An arginine on a loop of the target, a Streptomyces thioesterase, marks one end of a site that runs across several strands. The starting design, an 83-residue minibinder, covers this site with two helices. Structures and outcomes are computed rather than measured, so any gain or loss in binding is a prediction.

Target sequence: MPTESATLVDDAPMTPAALNEMVARDFEDYAACHVTEATTTHLTMEADGTRLRTRPGGTISGPEQAALVDLAAFLLVNARLGRPTPMALTSSLQISYLSRPRPGLLRTHAKMAKFGRSLCVVLAELRDSAGTLAATATVTYSVPPAAHGSDPREGNDAVGGLAE

Starting design: GALEEAQDSYEDYLDFKEILKEFEEEIKKVVREQADNGNEEENKEIVRENFKSQIEEVKELIEFYEKKIKELGGGDFLEAVNQ

Backbone model:
């Protein structure tokens, strides 16, 4: 009988607890958000939609939806790298709004579609409390060479030889 | 050197080709979900149009790296893929 533990944690991603501490410390505007699952390839983030801005008519605004998918994708990249990583990014976000979610629990599911040498691509879905797909998105991040294990800090001082 | 840069560009080229395949599969998935949920044809078109823009951007990047690889003398990388 296979008792499967999550083999997806072989790379020791940042845990939901560590990601939520980072959000609380560095992303105060996202207090409504809470990471519930994180691996090297996927992340689930919940949000209390009653704390988000609405349009006239009472549905969650497009900008709030975009902010949720953007944060979830960023957190997945940090989880994949195993540490908080400020990255110098050329980012793009493409989002399709497919239904108008009402305030309530919102769930963002992010999937690493490609973790490449110079770019990574995250696919994200935002769903309301009934599971209805409110939005789908693609978020692209630049991954500088330092993010692959090089220390970007001056104190480690490989920097002095770079111009050669 | 130039060979190392060509190899790096070839890896990026391959990544972008794989990303195109992921976009095509995501379009199929979302369009099918909209149809299964009885959603209007408008939603399917919204999805197709938004991905069309992303696909065009990635195709331009593929062309850029293909040209860069050739300029660096790495044309043999590109021919090996096609065989």
């Amino acid at each position: 009988m296979p008792t499967e533990s999550a083999t997806l944690v072989d790379d020791a991603p940042m845990t939901p607890a560590a990601l939520n501490e980072m959000v609380a410390r560095d992303f105060e505007d996202y207090a409504a958000c809470h990471v519930t699952e994180a691996t090297t390839t996927h992340l689930t983030m919940e949000a209390d939609g009653t704390r988000l801005r609405t349009r006239p008519g009472g549905t969650i605004s497009g900008p709030e939806q975009a902010a949720l998918v953007d944060l979830a994708a960023f957190l997945l990249v940090n989880a994949r790298l195993g540490r908080p990583t400020p990255m110098a990014l050329t980012s793009s976000l493409q989002i399709s709004y497919l239904s108008r979610p009402r305030p309530g629990l919102l769930r963002t599911h992010a999937k690493m579609a490609k973790f490449g040498r110079s770019l990574c691509v995250v696919l994200a879905e935002l769903r309301d409390s009934a599971g209805t797909l409110a939005a789908t998105a693609t978020v692209t991040y630049s991954v500088p060479p330092a993010a692959h294990g090089s220390d970007p800090r001056e104190g480690n001082d490989a920097v002095g030889g770079l111009a050669e | 050197g130039a060979l190392e840069e060509a190899q790096d560009s070839y890896e990026d080229y391959l990544d972008f080709k794989e990303i195109l395949k992921e976009f095509e599969e995501e379009i199929k998935k979302v369009v099918r979900e909209q149809a299964d949920n009885g959603n209007e044809e408008e939603n399917k078109e919204i999805v197709r149009e938004n991905f069309k823009s992303q696909i065009e951007e990635v195709k331009e990047l593929i062309e850029f790296y293909e040209k860069k690889i050739k300029e660096l003398g790495g044309g043999d990388f590109l021919e090996a893929v096609n065989q």

Each variant is compared with the parent sequence, the best design up to that point. Swaps always refer to binder residues.

## Variant 1

Glu22Ala, in helix 1, is strongly favored by the calculation. The glutamate only grazes the target's Ala113, whereas alanine rests against it. The binder's Phe23 also gains contact with target Val121, and its Asp15 hydrogen-bonds to the Arg117 backbone, although its Asn50 loses a bond to the Ile95 backbone. A small nonpolar side chain probably lets the helix settle onto the strands. The swap enters the parent sequence.

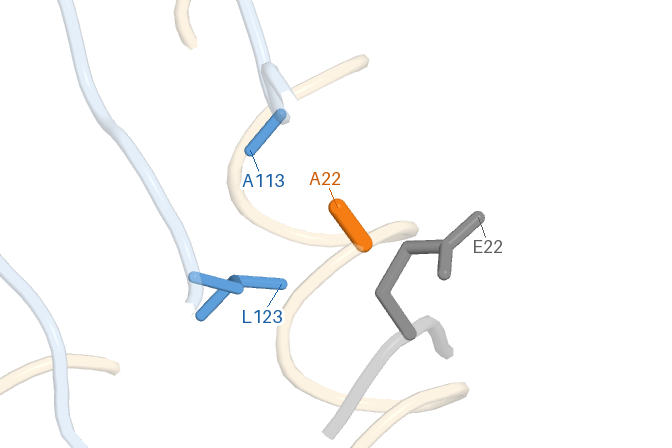
Glu22Ala near Ala113 and Leu123, with the old side chain in gray, the new one in orange and target residues in blue. The close-ups each come from a single predicted structure, whose polar contacts are dashed; the description keeps to bonds found in a majority of the models.

## Variant 2

Glu33Arg with Tyr65Leu is strongly disfavored, and no reliable binding arrangement emerges. In helix 1, Glu33 forms a salt bridge with the target's Arg127, which a second arginine would be expected to repel. Tyr65, in helix 2, has no consistent target contact, but its swap may also contribute.

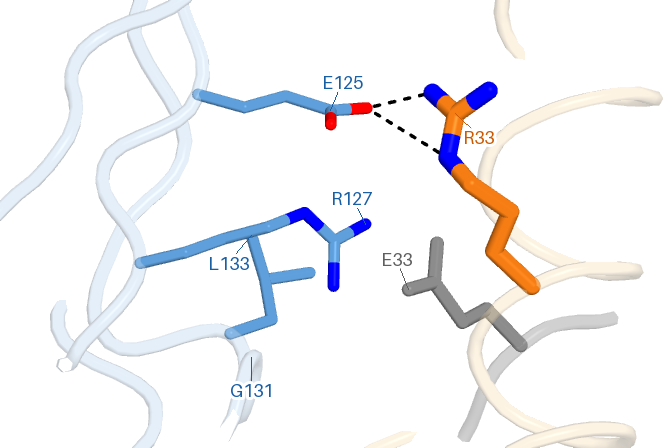
Glu33Arg beside target Glu125, Arg127, Gly131 and Leu133.

## Variant 3

Pairing Ile19Glu with Tyr65Leu is also strongly disfavored, leaving the binder's placement uncertain. Ile19, in helix 1, lies against the target's Lys114 and Val121, and a carboxylate is probably a poor fit for that packing. Because Tyr65Leu recurs here, neither swap can be blamed alone.

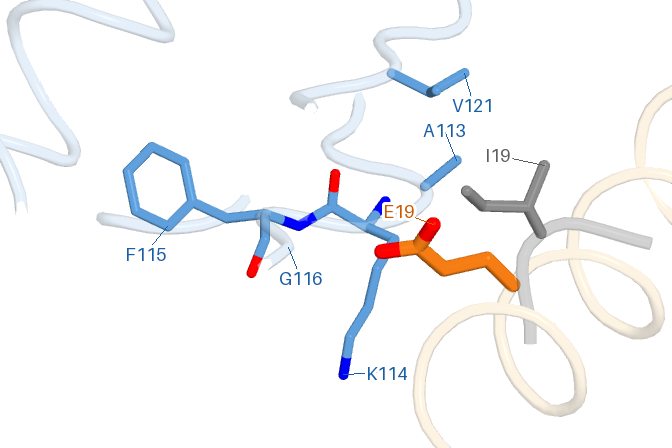
Ile19Glu, with the variant overlaid on the earlier pose, near target Ala113, Lys114, Phe115, Gly116 and Val121.

## Variant 4

The calculation strongly disfavors Val47Ala and finds no dependable complex. Val47 gives helix 2 a hydrophobic contact with Leu98 on a target loop, and alanine is likely too short to maintain it.

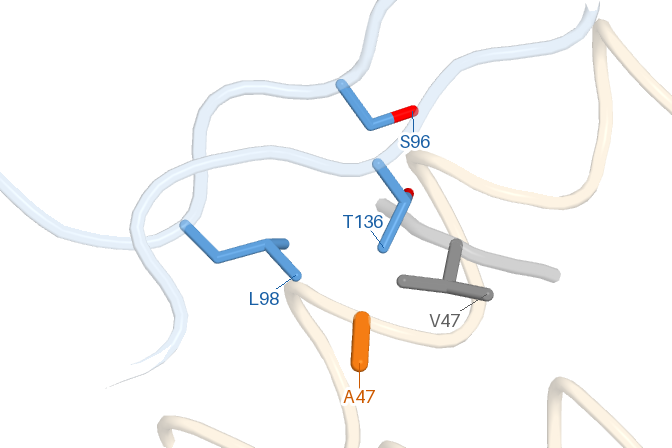
Val47Ala near target Ser96, Leu98 and Thr136.

## Variant 5

Asp12Glu together with Phe64Tyr is disfavored. Asp12, in helix 1, forms a salt bridge with the target's Arg117, whereas the longer glutamate hydrogen-bonds to Ser118 instead. The binder's Asp8 also loses contact with Arg117. Neither ring at position 64 in helix 2 engages the target consistently, so the lost bridge is the likelier cause.

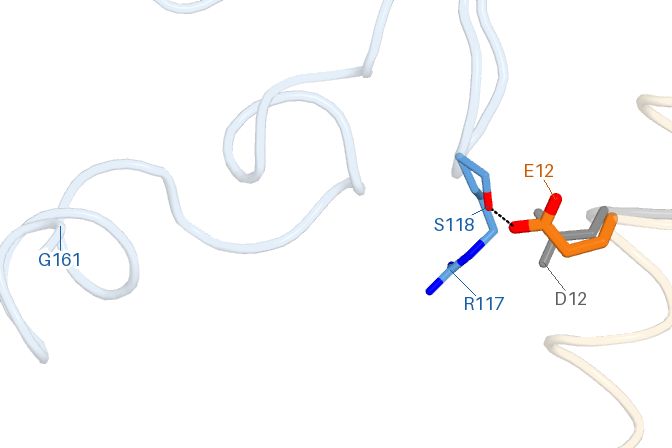
Asp12Glu beside target Arg117, Ser118 and Gly161.

## Variant 6

Tyr65Phe on its own is strongly disfavored. Unlike the tyrosine, phenylalanine reaches the target's Leu119, but the binder shifts. Its Glu18 loses a salt bridge with target Lys114, and its Asp15 loses the bond to the Arg117 backbone. The missing hydroxyl may help to position the helices, though the contacts do not show how. This result also means that Tyr65Leu cannot be assumed harmless in variants 2 and 3.

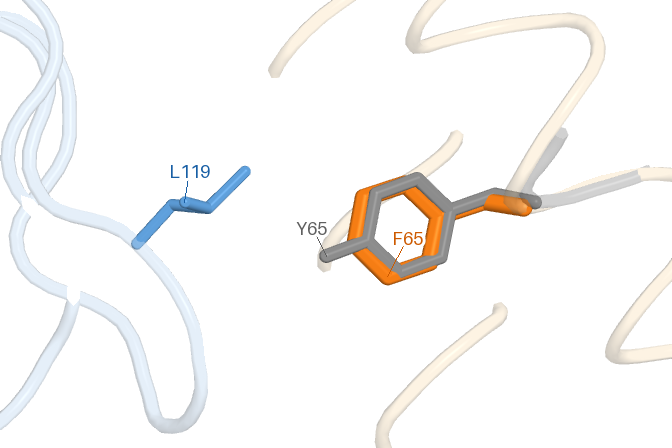
Tyr65Phe and target Leu119, with the old binder overlaid on the new pose.

## Variant 7

Glu18Lys combined with Gln54Tyr is strongly disfavored, and the complex cannot be modelled with confidence. The first swap turns the helix 1 partner of target Lys114 into a like charge. The second puts a bulky ring in helix 2, where glutamine lies against target Gln94 and hydrogen-bonds to Thr138. Either could account for the result.

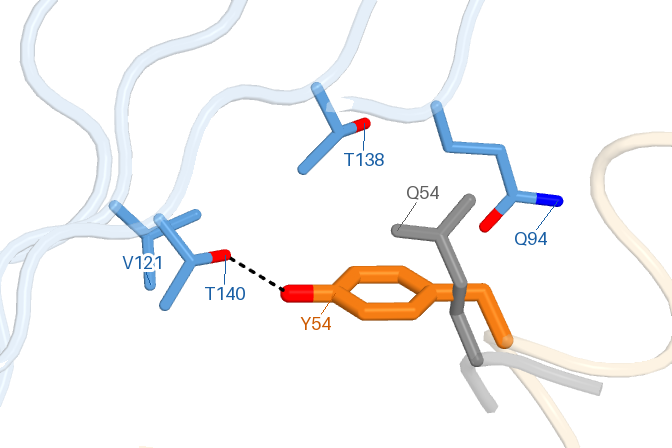
Gln54Tyr among target Gln94, Val121, Thr138 and Thr140.

## Variant 8

Asp8Asn with Asn37Gln is favored by the calculation. Near the start of helix 1, Asn8 keeps the aspartate's contact with target Arg117 and adds a hydrogen bond to it through the binder backbone. In the loop between the helices, Gln37 brushes target Thr132, where asparagine made no lasting contact. The binder's Gln54 also gains a hydrogen bond to target Gln94. These additions may explain the gain, but neither swap is isolated. Both join the parent sequence.

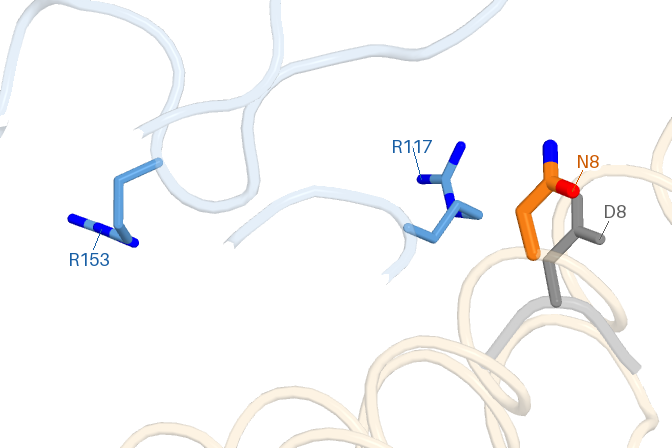
Asp8Asn near target Arg117 and Arg153.

## Variant 9

The helix 1 swaps Glu11Asp and Glu33Trp are strongly disfavored as a pair, yielding no trustworthy placement. Glu11 leans on the target's Arg117, which a shorter aspartate may not reach. Tryptophan at position 33 gives up the charge that pairs with target Arg127, as did the arginine tried earlier.

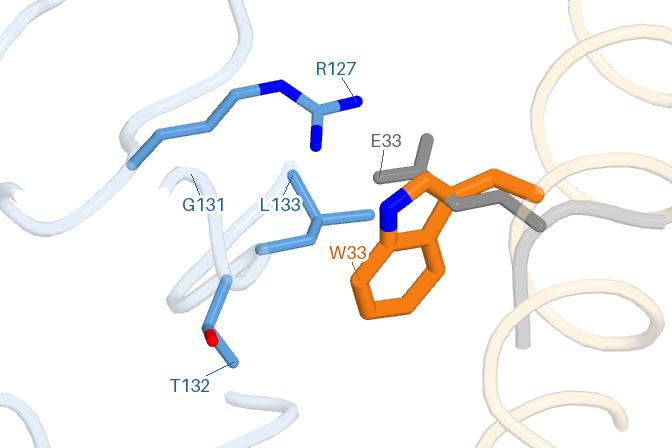
Glu33Trp beside target Arg127, Gly131, Thr132 and Leu133.

## Variant 10

For Glu26Asp with Phe64Met, the calculation is strongly unfavorable and the binding arrangement is unresolved. Glu26, in helix 1, contacts target Leu123 and forms a salt bridge with Lys111, but sits close to the like charge of Glu125. Aspartate keeps that charge while shortening the reach. Phe64 has no regular target contact, though replacing it could disturb the binder's own fold.

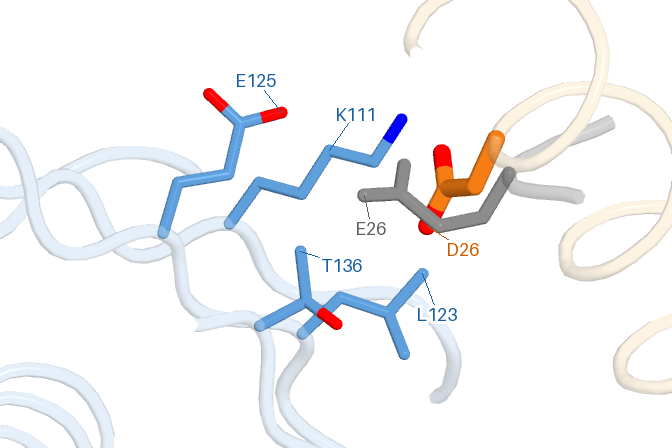
Glu26Asp among target Lys111, Leu123, Glu125 and Thr136.

## Variant 11

Asn50Tyr and Lys68Tyr, both in helix 2, are together strongly disfavored. Asn50 hydrogen-bonds to the target's Ser96, while tyrosine spreads over Gln94, Ile95, Ser96 and Thr136 and makes new hydrogen bonds to Thr138 and the strand backbone. Position 68 stays clear of the target. The binder's Phe51 loses contact with target Leu123, so the ring may displace its neighbor, but the added contacts leave the size of the loss unexplained.

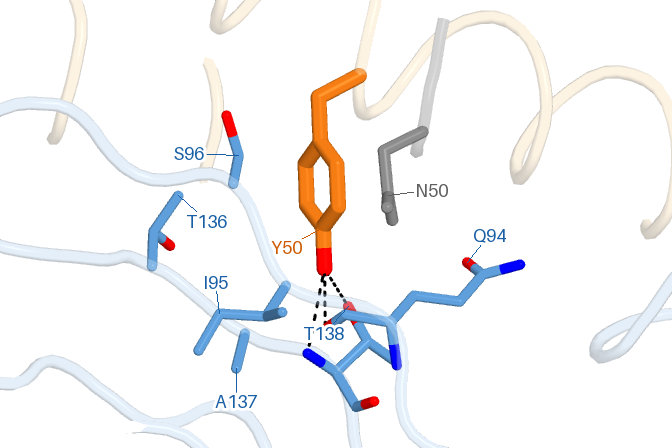
Asn50Tyr near target Gln94, Ile95, Ser96, Thr136, Ala137 and Thr138.

## Variant 12

Val47Ala, now made in the updated parent sequence, is again strongly disfavored. This time a complex is modelled, and alanine scarcely reaches target Leu98. The binder's Asn43 and Phe51 also lose their packing against target Leu98 and Leu123, respectively, and its Gln54 loses the bond to Gln94. Valine appears to seat a whole stretch of helix 2.

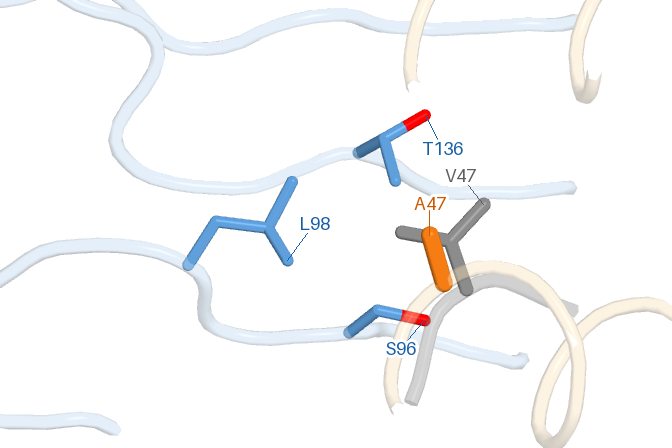
Val47Ala in the updated parent sequence, near target Ser96, Leu98 and Thr136.

## Variant 13

The calculation favors Glu26Gln with Glu45Lys. Glutamine gives up the salt bridge to target Lys111 but keeps the Leu123 contact and hydrogen-bonds to Glu125 and Thr136. Unlike aspartate, it preserves the side chain's length while removing the charge, plausibly turning repulsion from Glu125 into attraction. Position 45, in helix 2, has no persistent target contact before or after, and its contribution is unknown. Both swaps are carried forward.

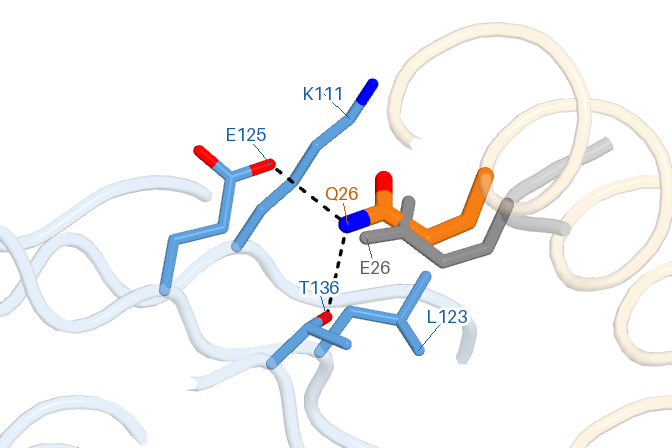
Glu26Gln among target Lys111, Leu123, Glu125 and Thr136.

## Variant 14

Ala22Leu with Phe51Ala is strongly disfavored. Leucine still touches the target's Ala113, but the binder's Asp15 loses contact with Gly116, perhaps because the larger side chain lifts helix 1. In helix 2, alanine forfeits the hydrophobic contact between Phe51 and target Leu123. The two effects cannot be separated.

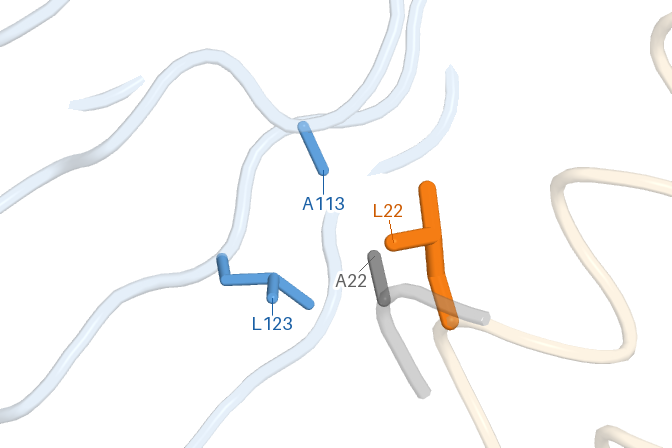
Ala22Leu near target Ala113 and Leu123.

## Variant 15

Asn8Tyr plus Asn43Met is strongly disfavored by the calculation. Tyr8 still touches target Arg117, but in helix 2, methionine cannot reproduce the hydrogen bond from Asn43 to the target's Leu98 backbone and makes no stable contact. The binder shifts, and its Glu11 and Asp12 lose their packing and salt bridge, respectively, with Arg117. Either swap might drive the movement.

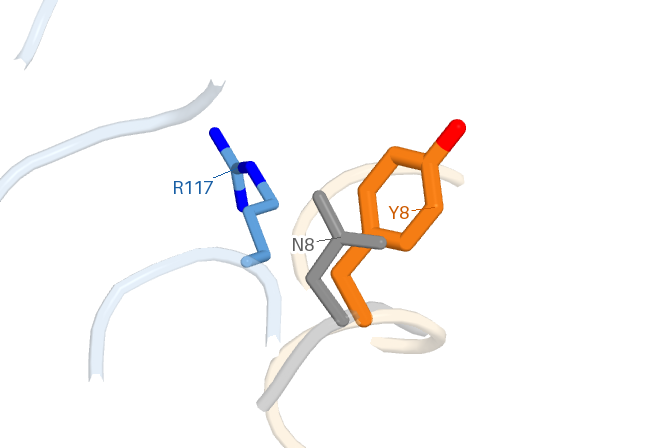
Asn8Tyr and target Arg117, with the old binder overlaid on the new pose.

## What the target wants

The best design is variant 13, which carries Asp8Asn, Glu22Ala, Glu26Gln, Asn37Gln and Glu45Lys. The calculation strongly favors it over the starting design and models its interface with confidence.

Final design: GALEEAQNSYEDYLDFKEILKAFEEQIKKVVREQADQGNEEENKKIVRENFKSQIEEVKELIEFYEKKIKELGGGDFLEAVNQ

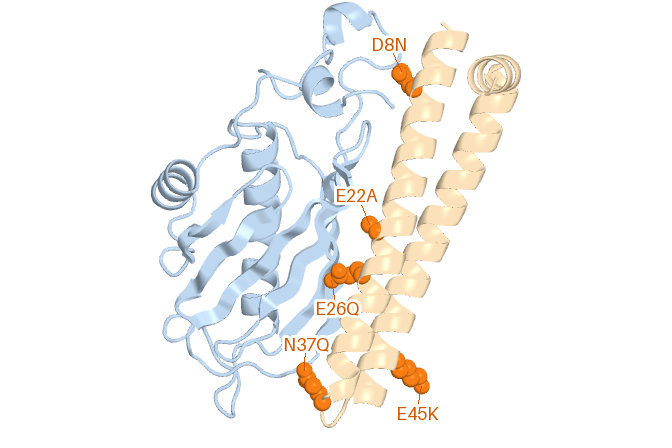
The final complex, with the target in pale blue, the binder in pale orange and side chains that differ from the start as orange spheres.

Along helix 1, the predictions favor acidic residues facing the target's positive charges: Asp12 at Arg117, Asp15 and Glu18 at Lys114, and Glu33 at Arg127. Between them, the binder's Phe16, Ile19, Phe23 and Val30 cover the target's Leu119, Val121, Leu123 and Leu133. Position 22 does best with a small alanine opposite target Ala113, the only gain traced to a single swap. Position 26 appears to suit a long, neutral hydrogen-bonding side chain beside target Glu125.

In helix 2, the predictions favor Val47 against target Leu98, Phe51 against Leu123, and amide side chains at positions 43, 50 and 54. They argue most clearly against shrinking Val47 or removing the hydroxyl of Tyr65. Paired swaps suggest also avoiding reversed charges at salt bridges, a charge at position 19, and bulky rings in place of the interface amides.